Target, a bacterial HEAT repeat domain-containing protein: MNFVVQSLIQDLENMGRFASAVSKSEWQDKWTVLNSLEPAEYNAVSKACDDNPFRKKAWDLALAHDPDPAKTARKSAFEGLIKI

Starting antibody Fv, with heavy (HC) and light (LC) chains each numbered sequentially: VH: QVQLVQSGAEVKKPGASVKVSCKASGYTFLRGRFHWVRQAPGQGLEWMGTIVPKKGYTNYAQKFQGRVSMTRDTSTSTVYMELSSLRYEDTAVYYCARLVPKFSRSGGGFHPRYSLYWGQGTLVTVSS VL: QSVLTQPASVSGSPGQSITISCTGTSSDDEIIDYVSWYQQHPGKAPKLMIYEVSKRASGVSSRFSGSKSGNTASLTISGLQAEDEADYYCFSDTSDGKKVFGGGTKLTVL

Predicted structure:
């Protein structure tokens, strides 16, 4: 059983449903989990998110919270999504 | 650069346990994923299991279920593999490997590319 | 026993192309969808060459390519060079966490 994938999909759906209540550190935590996925797992989570608007929203927000400063384009996308 | 440095060779008797360490550097420890792979002399590669440094989630090959334990210590950036009830056929070189995604924007959105880094291997010899 | 079957050895001459096969059981077509290929020279750790059937890992020569048909994945090496002489392993990597190496193929460059 792949607990990481199942748990992540459920978390992303909940976080997308209540996105305005999710802190920056919680998004960064999910980014770290996304960075632990191997190819088959990443593709499974991505597909599950494409089929659900709450999961998709959370997926995009977590990916936008990369704390690595070398990923400037991702930072710009994050700022646009947040409308700050 | 990403580096994985493993503990030194060990000689164990049948029935004992061994704990191999793998110290990671050059990339944020909580990101990515670690695997353990062994290779008996003159034999092929055998996957043993994986550990996610974030939260410590593990998944083991069925062959090793009940005998293997994989853990990590975030304060030292180290992952461990412990194999118990050793048998002569457990004599092998044990490798840690680290899967690291690199996200970039290309054609289909955020699709990661992957790099895999290996430790130098640890020889474990089981003999009486 | 491995659920992924590879030939024990293959050989080719410099400049030729060779193909190494990796066959799963007919009931495990999904295993072949996430096949990776590893190269290992004697005394060295393995090196990832191909993942997700056909994607080259960073820094891997375009002489290496991967494909699949049915329950068989293939690694093709074109323009064979002496340095390609090594052991090659396929590896199944599924989202349910099941992972297995093939038995390995020794490539000899004559």
């Amino acid at each position: 059983m792949n607990f990481v994938v199942q748990s992540l999909i459920q978390d992303l759906e909940n976080m997308g449903r209540f996105a305005s209540a999710v802190s920056k550190s919680e998004w960064q935590d999910k980014w770290t989990v996304l960075n632990s996925l191997e190819p088959a797992e990443y593709n499974a989570v991505s597909k599950a998110c494409d089929d659900n608007p709450f999961r998709k929203k959370a997926w995009d927000l977590a990916l936008a919270h990369d704390p690595d400063p070398a990923k400037t384009a991702r930072k710009s996308a994050f700022e646009g999504l947040i409308k700050i | 650069q990403v580096q994985l440095v493993q503990s030194g060779a060990e000689v164990k008797k049948p029935g004992a346990s061994v704990k191999v360490s793998c110290k990671a550097s050059g990339y944020t420890f909580l990101r990515g994923r670690f695997h353990w792979v062994r290779q008996a002399p003159g034999q092929g590669l055998e996957w043993m299991g994986t550990i996610v440094p974030k939260k410590g989630y593990t998944n083991y090959a069925q062959k090793f279920q009940g005998r293997v334990s994989m853990t990590r210590d975030t304060s030292t950036s180290t992952v461990y593999m412990e194999l118990s009830s050793l048998r002569y056929e457990d004599t092998a070189v044990y490798y840690c490997a680290r899967l690291v995604p690199k996200f970039s924007r290309s054609g289909g959105g955020f699709h990661p590319r992957y790099s895999l880094y290996w430790g130098q291997g640890t020889l474990v010899t089981v003999s009486s | 026993q491995s659920v992924l079957t590879q030939p024990a050895s293959v050989s080719g001459s410099p400049g030729q192309s060779i193909t190494i096969s990796c066959t799963g059981t007919s009931s495990d077509d999904e295993i072949i969808d996430y096949v990776s290929w590893y190269q290992q020279h004697p005394g060295k750790a393995p090196k990832l060459m191909i993942y997700e059937v056909s994607k080259r890992a960073s820094g891997v020569s375009s002489r290496f390519s991967g494909s699949k048909s049915g329950n068989t994945a293939s690694l093709t090496i074109s323009g064979l060079q002496a340095e390609d002489e090594a052991d090659y392993y396929c590896f199944s990597d599924t989202s349910d966490g099941k992972k297995v190496f093939g038995g390995g193929t020794k490539l000899t460059v004559l």

All structures and binding outcomes below were computed, and none was measured.

## Variant 1

HC R31K+H35L+R105H+Y114K was predicted to impair binding severely, leaving no reliable pose. HC Arg31 had formed a salt bridge with target Asp66 and rested against Asn35 and Pro67, while HC Tyr114 had covered target Glu38 and Pro39. Losing these contacts may have mattered, but no edit was isolated.

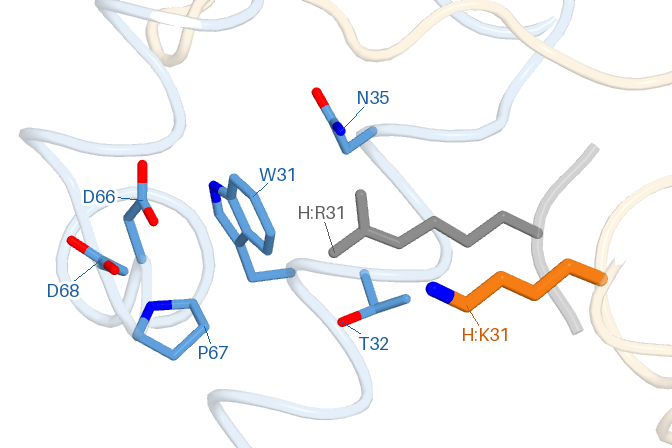
HC R31K (old side chain gray, new orange) with target residues in blue, including Asn35, Asp66 and Pro67. These views use one predicted model apiece and draw its polar contacts as dashes; the description keeps to bonds found in a majority of the models.

## Variant 2

HC V52L+K102S left predicted binding essentially unchanged. In CDR-H2, Leu52 packed against target Val4 and Ser36, where valine had only grazed Ser36. HC Ser102 made marginal contact with target Lys75. The added packing brought no evident benefit, and the starting design remained the current lead.

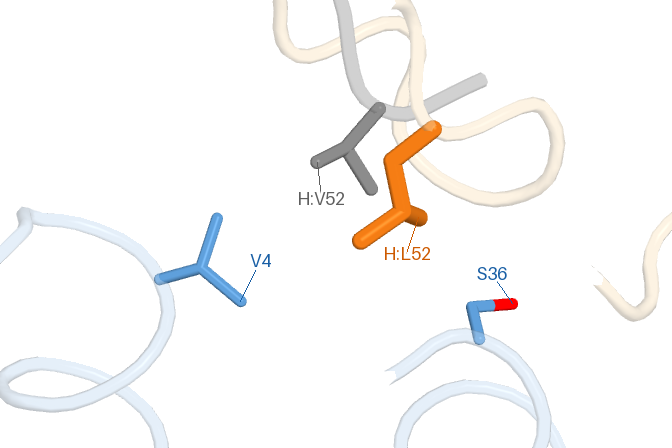
HC V52L with target Val4 and Ser36.

## Variant 3

With HC R31I+G32H+F103Q and LC D93K, the modelled interface deteriorated sharply. No dependable pose emerged. The edits removed the charge of HC Arg31 and the ring that HC Phe103 placed against target Trp31, Tyr42 and Leu63. They also added bulk at HC Gly32, whose backbone had hydrogen-bonded to target Asn35. Any of these could have been responsible.

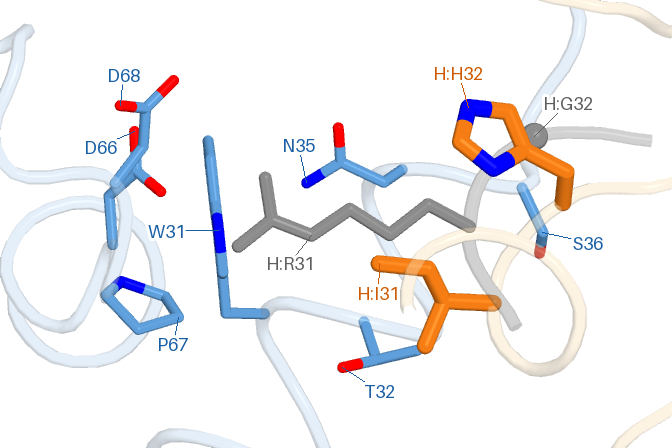
HC R31I+G32H, overlaid on the earlier pose, with target Asn35, Ser36 and Asp66.

## Variant 4

HC K55R made no appreciable difference to predicted binding. The CDR-H2 lysine had skimmed target Asp29, whereas arginine lay near the similarly charged target Lys30. Neither formed a salt bridge, and the edit was dropped.

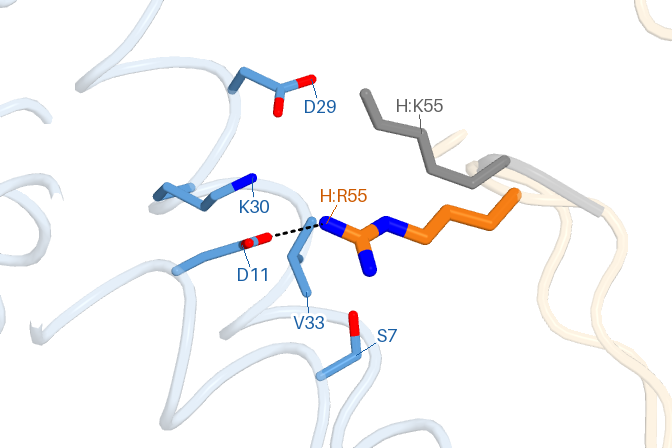
HC K55R with target Asp29 and Lys30.

## Variant 5

HC P101L with LC G97S was predicted to improve binding, and became the current lead. In CDR-H3, Leu101 kept proline's packing on target Asn35, added a backbone hydrogen bond to it and reached target Tyr42. Leucine offers a backbone NH and a longer nonpolar side chain, a plausible but unisolated explanation. LC Ser97 made no persistent contact. HC Arg33 gained a salt bridge with target Glu38, while HC Tyr27 and Phe110 lost hydrogen bonds.

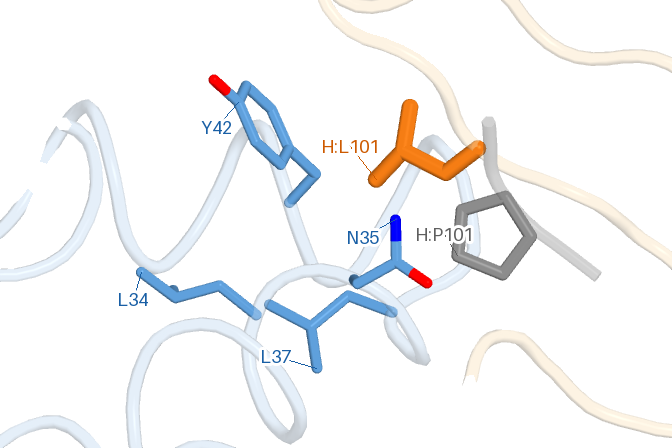
HC P101L with target Asn35 and Tyr42.

## Variant 6

HC F34Y with LC D93E was predicted to diminish binding. HC position 34 stayed clear of the target, and LC Glu93, like aspartate, put negative charge beside target Glu38. HC Arg33 lost its packing on that glutamate, but the contacts otherwise explained little.

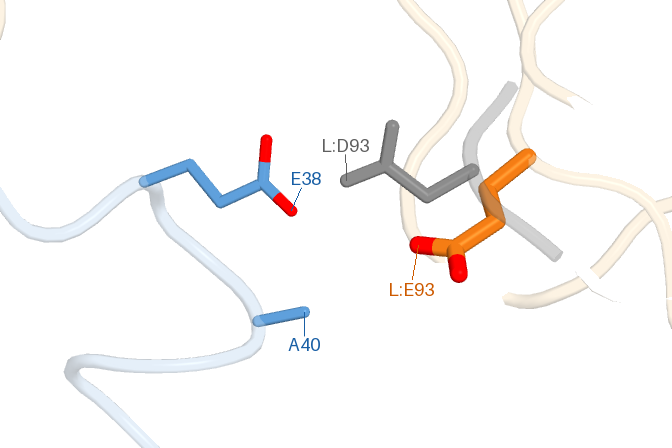
LC D93E with target Glu38 and Ala40.

## Variant 7

The modelled interface improved with HC K55I+S106T+P112Y and LC D93E, and all were carried forward. HC Ile55 found a nonpolar partner in target Val4. HC Tyr112 covered target Pro39 as well as the Tyr42 that proline had contacted. LC Glu93 also met target Pro39, although still near Glu38, and HC Thr106 made no stable contact. Broader nonpolar packing may have helped, but the pose also shifted, so credit could not be assigned.

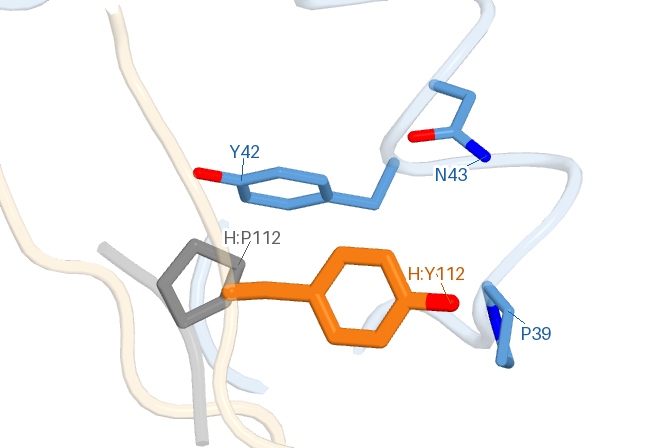
HC P112Y with target Pro39, Tyr42 and Asn43.

## Variant 8

HC G32S+K54L+L99K+F103L was predicted to diminish binding drastically, with no credible pose. Every edit altered an interface residue. HC Gly32 had hydrogen-bonded to target Asn35 and Ser36, and HC Lys54 had paired with target Asp29. HC Leu99 had lain against target Glu38, and HC Phe103 against target Trp31 and Tyr42. Their effects could not be separated.

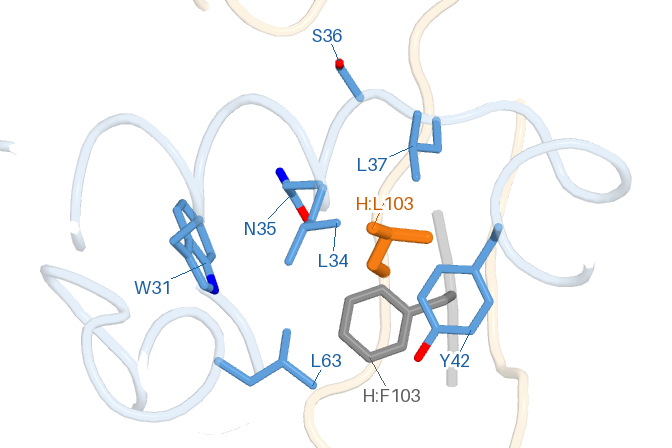
HC F103L with target Trp31, Tyr42 and Leu63.

## Variant 9

HC F34Y+S115K was predicted to boost binding and became the current lead. Neither position contacted the target consistently, suggesting an indirect effect, perhaps on loop conformation. The pose shifted: HC Leu101 hydrogen-bonded to target Asn35, and HC Arg31 packed against target Trp31 while losing its salt bridge to Asp66. Since HC F34Y also appeared in variant 6, its own value remained uncertain.

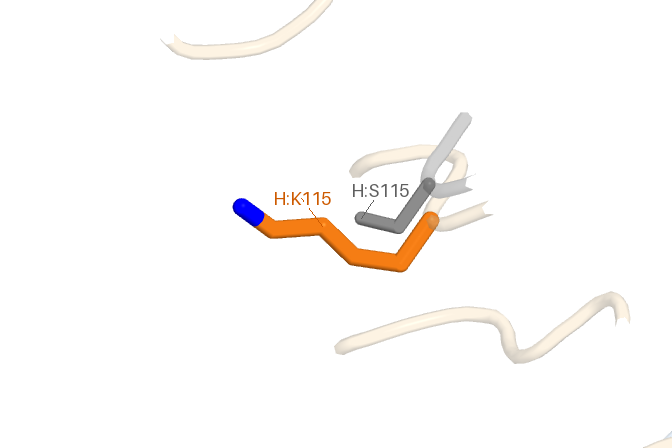
HC S115K, with no target residue close enough to draw.

## Variant 10

LC K99Y was predicted to impair binding. The CDR-L3 lysine had formed a salt bridge with target Glu38, which tyrosine could only lean against. HC Arg33 lost its bridge to the same glutamate, suggesting that this carboxylate needs positive partners.

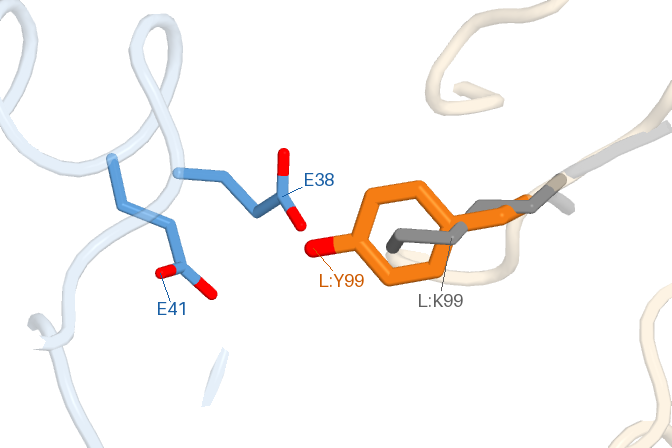
LC K99Y with target Glu38 and Glu41.

## Variant 11

Predicted binding held steady with HC Y27V. This CDR-H1 tyrosine no longer engaged the target, nor did valine. LC Ser97 gained a hydrogen bond to target Asn2 and LC Ser95 lost contact with target Ala40. The current lead was kept.

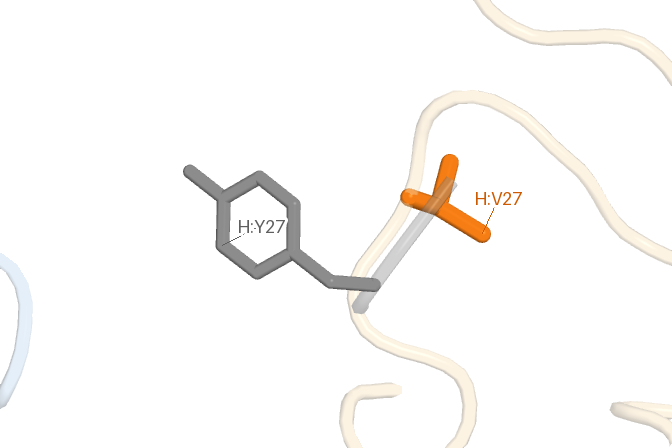
HC Y27V, with the old binder overlaid on the new pose and no target residue close enough to draw.

## Variant 12

HC L101Y+Y112F caused the modelled interface to deteriorate greatly, and the pose changed. HC Tyr101 lacked leucine's hydrogen bonding to target Asn35 and its packing on Tyr42. HC Phe112 also left target Tyr42 and, having no hydroxyl, lost tyrosine's hydrogen bond to Asn43. Excess bulk at 101, the missing hydroxyl or both may have displaced CDR-H3.

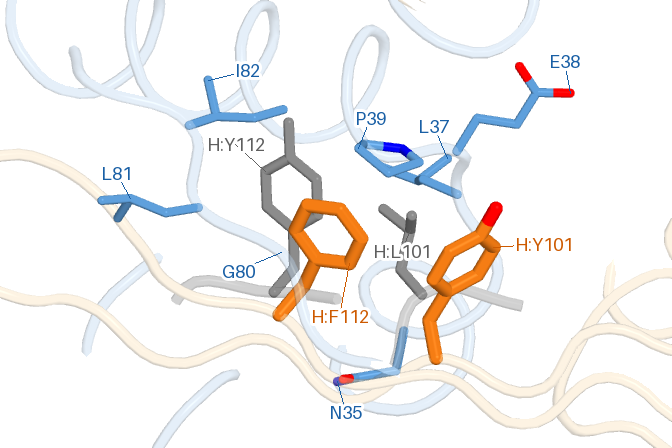
HC L101Y+Y112F with target Asn35, Pro39 and Ile82.

## Variant 13

HC L30I had a negligible effect on predicted binding and was not retained. Both isomers only brushed target Thr32, consistent with a peripheral position in CDR-H1.

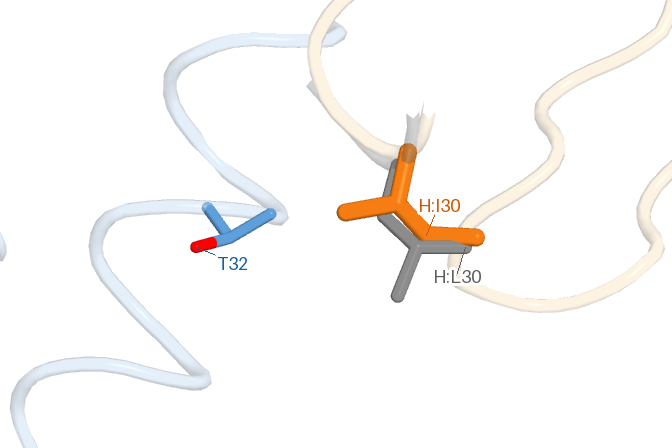
HC L30I with target Thr32.

## Variant 14

HC G32T was predicted to impair binding profoundly, and no reliable pose remained. Glycine had brought the CDR-H1 backbone close enough to hydrogen-bond with target Ser36. A side chain probably obstructs this approach or disfavors the loop's conformation, which would also fit the histidine and serine of variants 3 and 8.

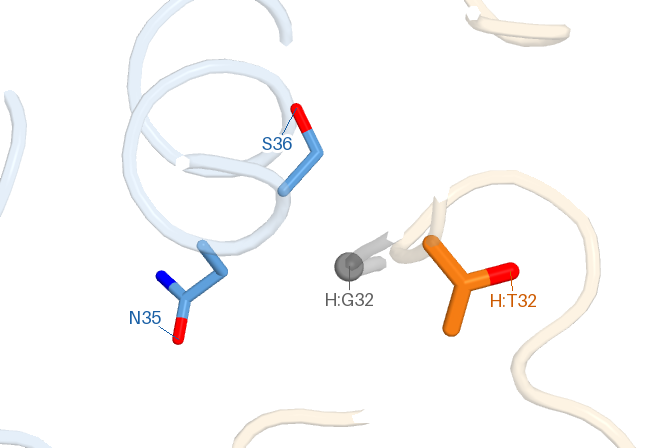
HC G32T with target Asn35 and Ser36.

## Variant 15

The modelled interface deteriorated with LC E52P+S95L. In CDR-L2, Pro52 traded glutamate's hydrogen bond to target Asn43 for packing on Pro39, which HC Tyr112 ceased to contact. LC Leu95 added packing on target Ala44 and a backbone hydrogen bond to Asn2, but HC Gly32 lost its bond to target Ser36. The gains apparently did not offset the losses.

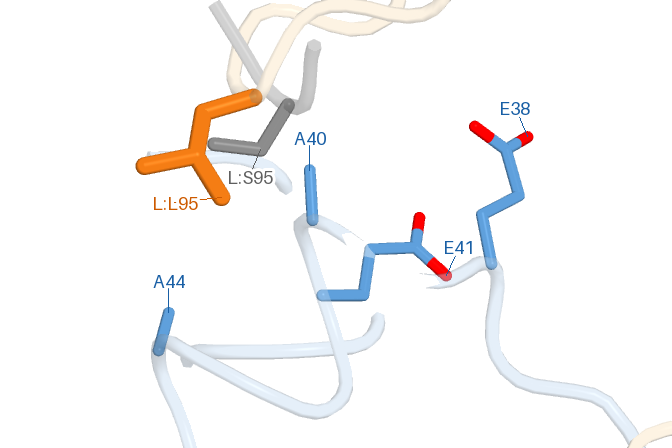
LC S95L with target Ala40 and Ala44.

## Variant 16

LC Y34Q was predicted to diminish binding. The CDR-L1 tyrosine had spanned target Pro39 and Ala40 and hydrogen-bonded to Asn43, whereas glutamine retained only Ala40. This site seemed to need both the ring's surface and the hydroxyl's reach.

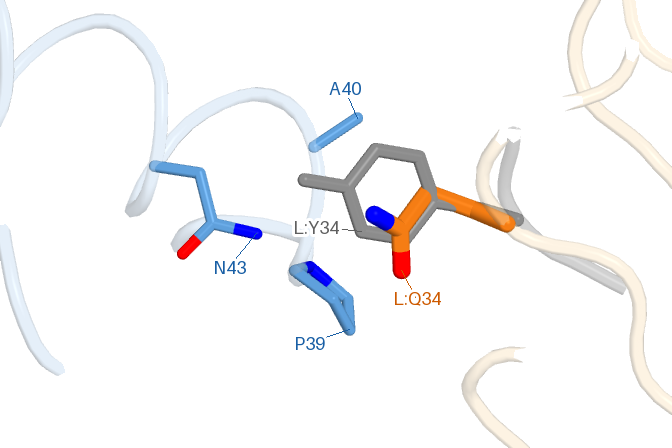
LC Y34Q with target Pro39, Ala40 and Asn43.

## Variant 17

HC V52I was predicted to improve binding and was kept. Isoleucine lightly touched target Val4 as well as Ser36, while HC Leu101 lost a hydrogen bond to target Asn35. These contacts did not readily explain the gain, since leucine had packed more fully in variant 2 without evident benefit, albeit in another background.

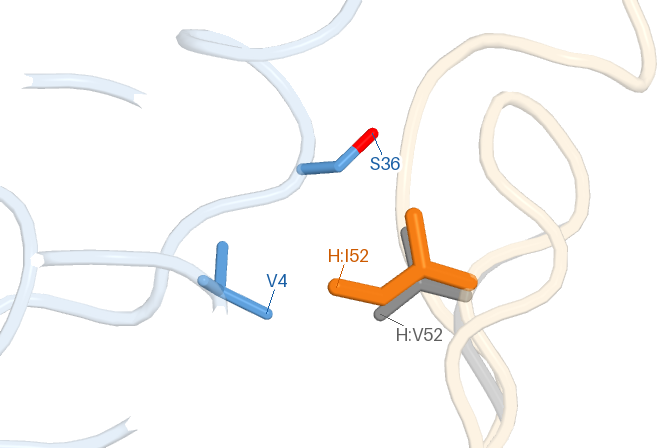
HC V52I with target Val4 and Ser36.

## Final design

Variant 17 was best overall, with a confidently modelled interface and predicted binding far better than at the start. It carried HC F34Y+V52I+K55I+P101L+S106T+P112Y+S115K and LC D93E+G97S.

Final sequence: VH: QVQLVQSGAEVKKPGASVKVSCKASGYTFLRGRYHWVRQAPGQGLEWMGTIIPKIGYTNYAQKFQGRVSMTRDTSTSTVYMELSSLRYEDTAVYYCARLVLKFSRTGGGFHYRYKLYWGQGTLVTVSS VL: QSVLTQPASVSGSPGQSITISCTGTSSDDEIIDYVSWYQQHPGKAPKLMIYEVSKRASGVSSRFSGSKSGNTASLTISGLQAEDEADYYCFSETSDSKKVFGGGTKLTVL

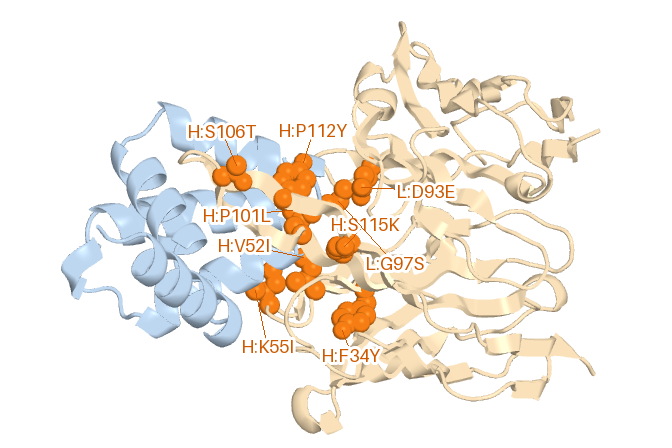
The final complex, with the target pale blue, the binder pale orange and altered side chains as orange spheres.

## What the target favors

The predictions favored nonpolar and aromatic coverage of target Trp31, Pro39, Tyr42 and Leu63, supplied by HC Leu101, Phe103, Phe110, Tyr112 and Tyr114. HC Ile55 and Tyr57 similarly covered target Val4, with isoleucine preferred to valine at nearby HC 52. Most of these residues were never varied alone.

Firmer support came from single edits, which favored glycine at HC 32 beside target Ser36, tyrosine at LC 34 over target Pro39 and Ala40, and a positive side chain at LC 99 facing target Glu38. The final model also paired HC Arg33 with target Glu38 and Glu41, and HC Lys54 with target Asp29. LC Tyr34 and Glu52 hydrogen-bonded to target Asn43.

The predictions argued against adding a side chain at HC 32, removing the charge at LC 99 or giving up hydrogen bonds to target Asn43. More tentatively, they disfavored a bulky ring at HC 101 and replacement of HC Phe103.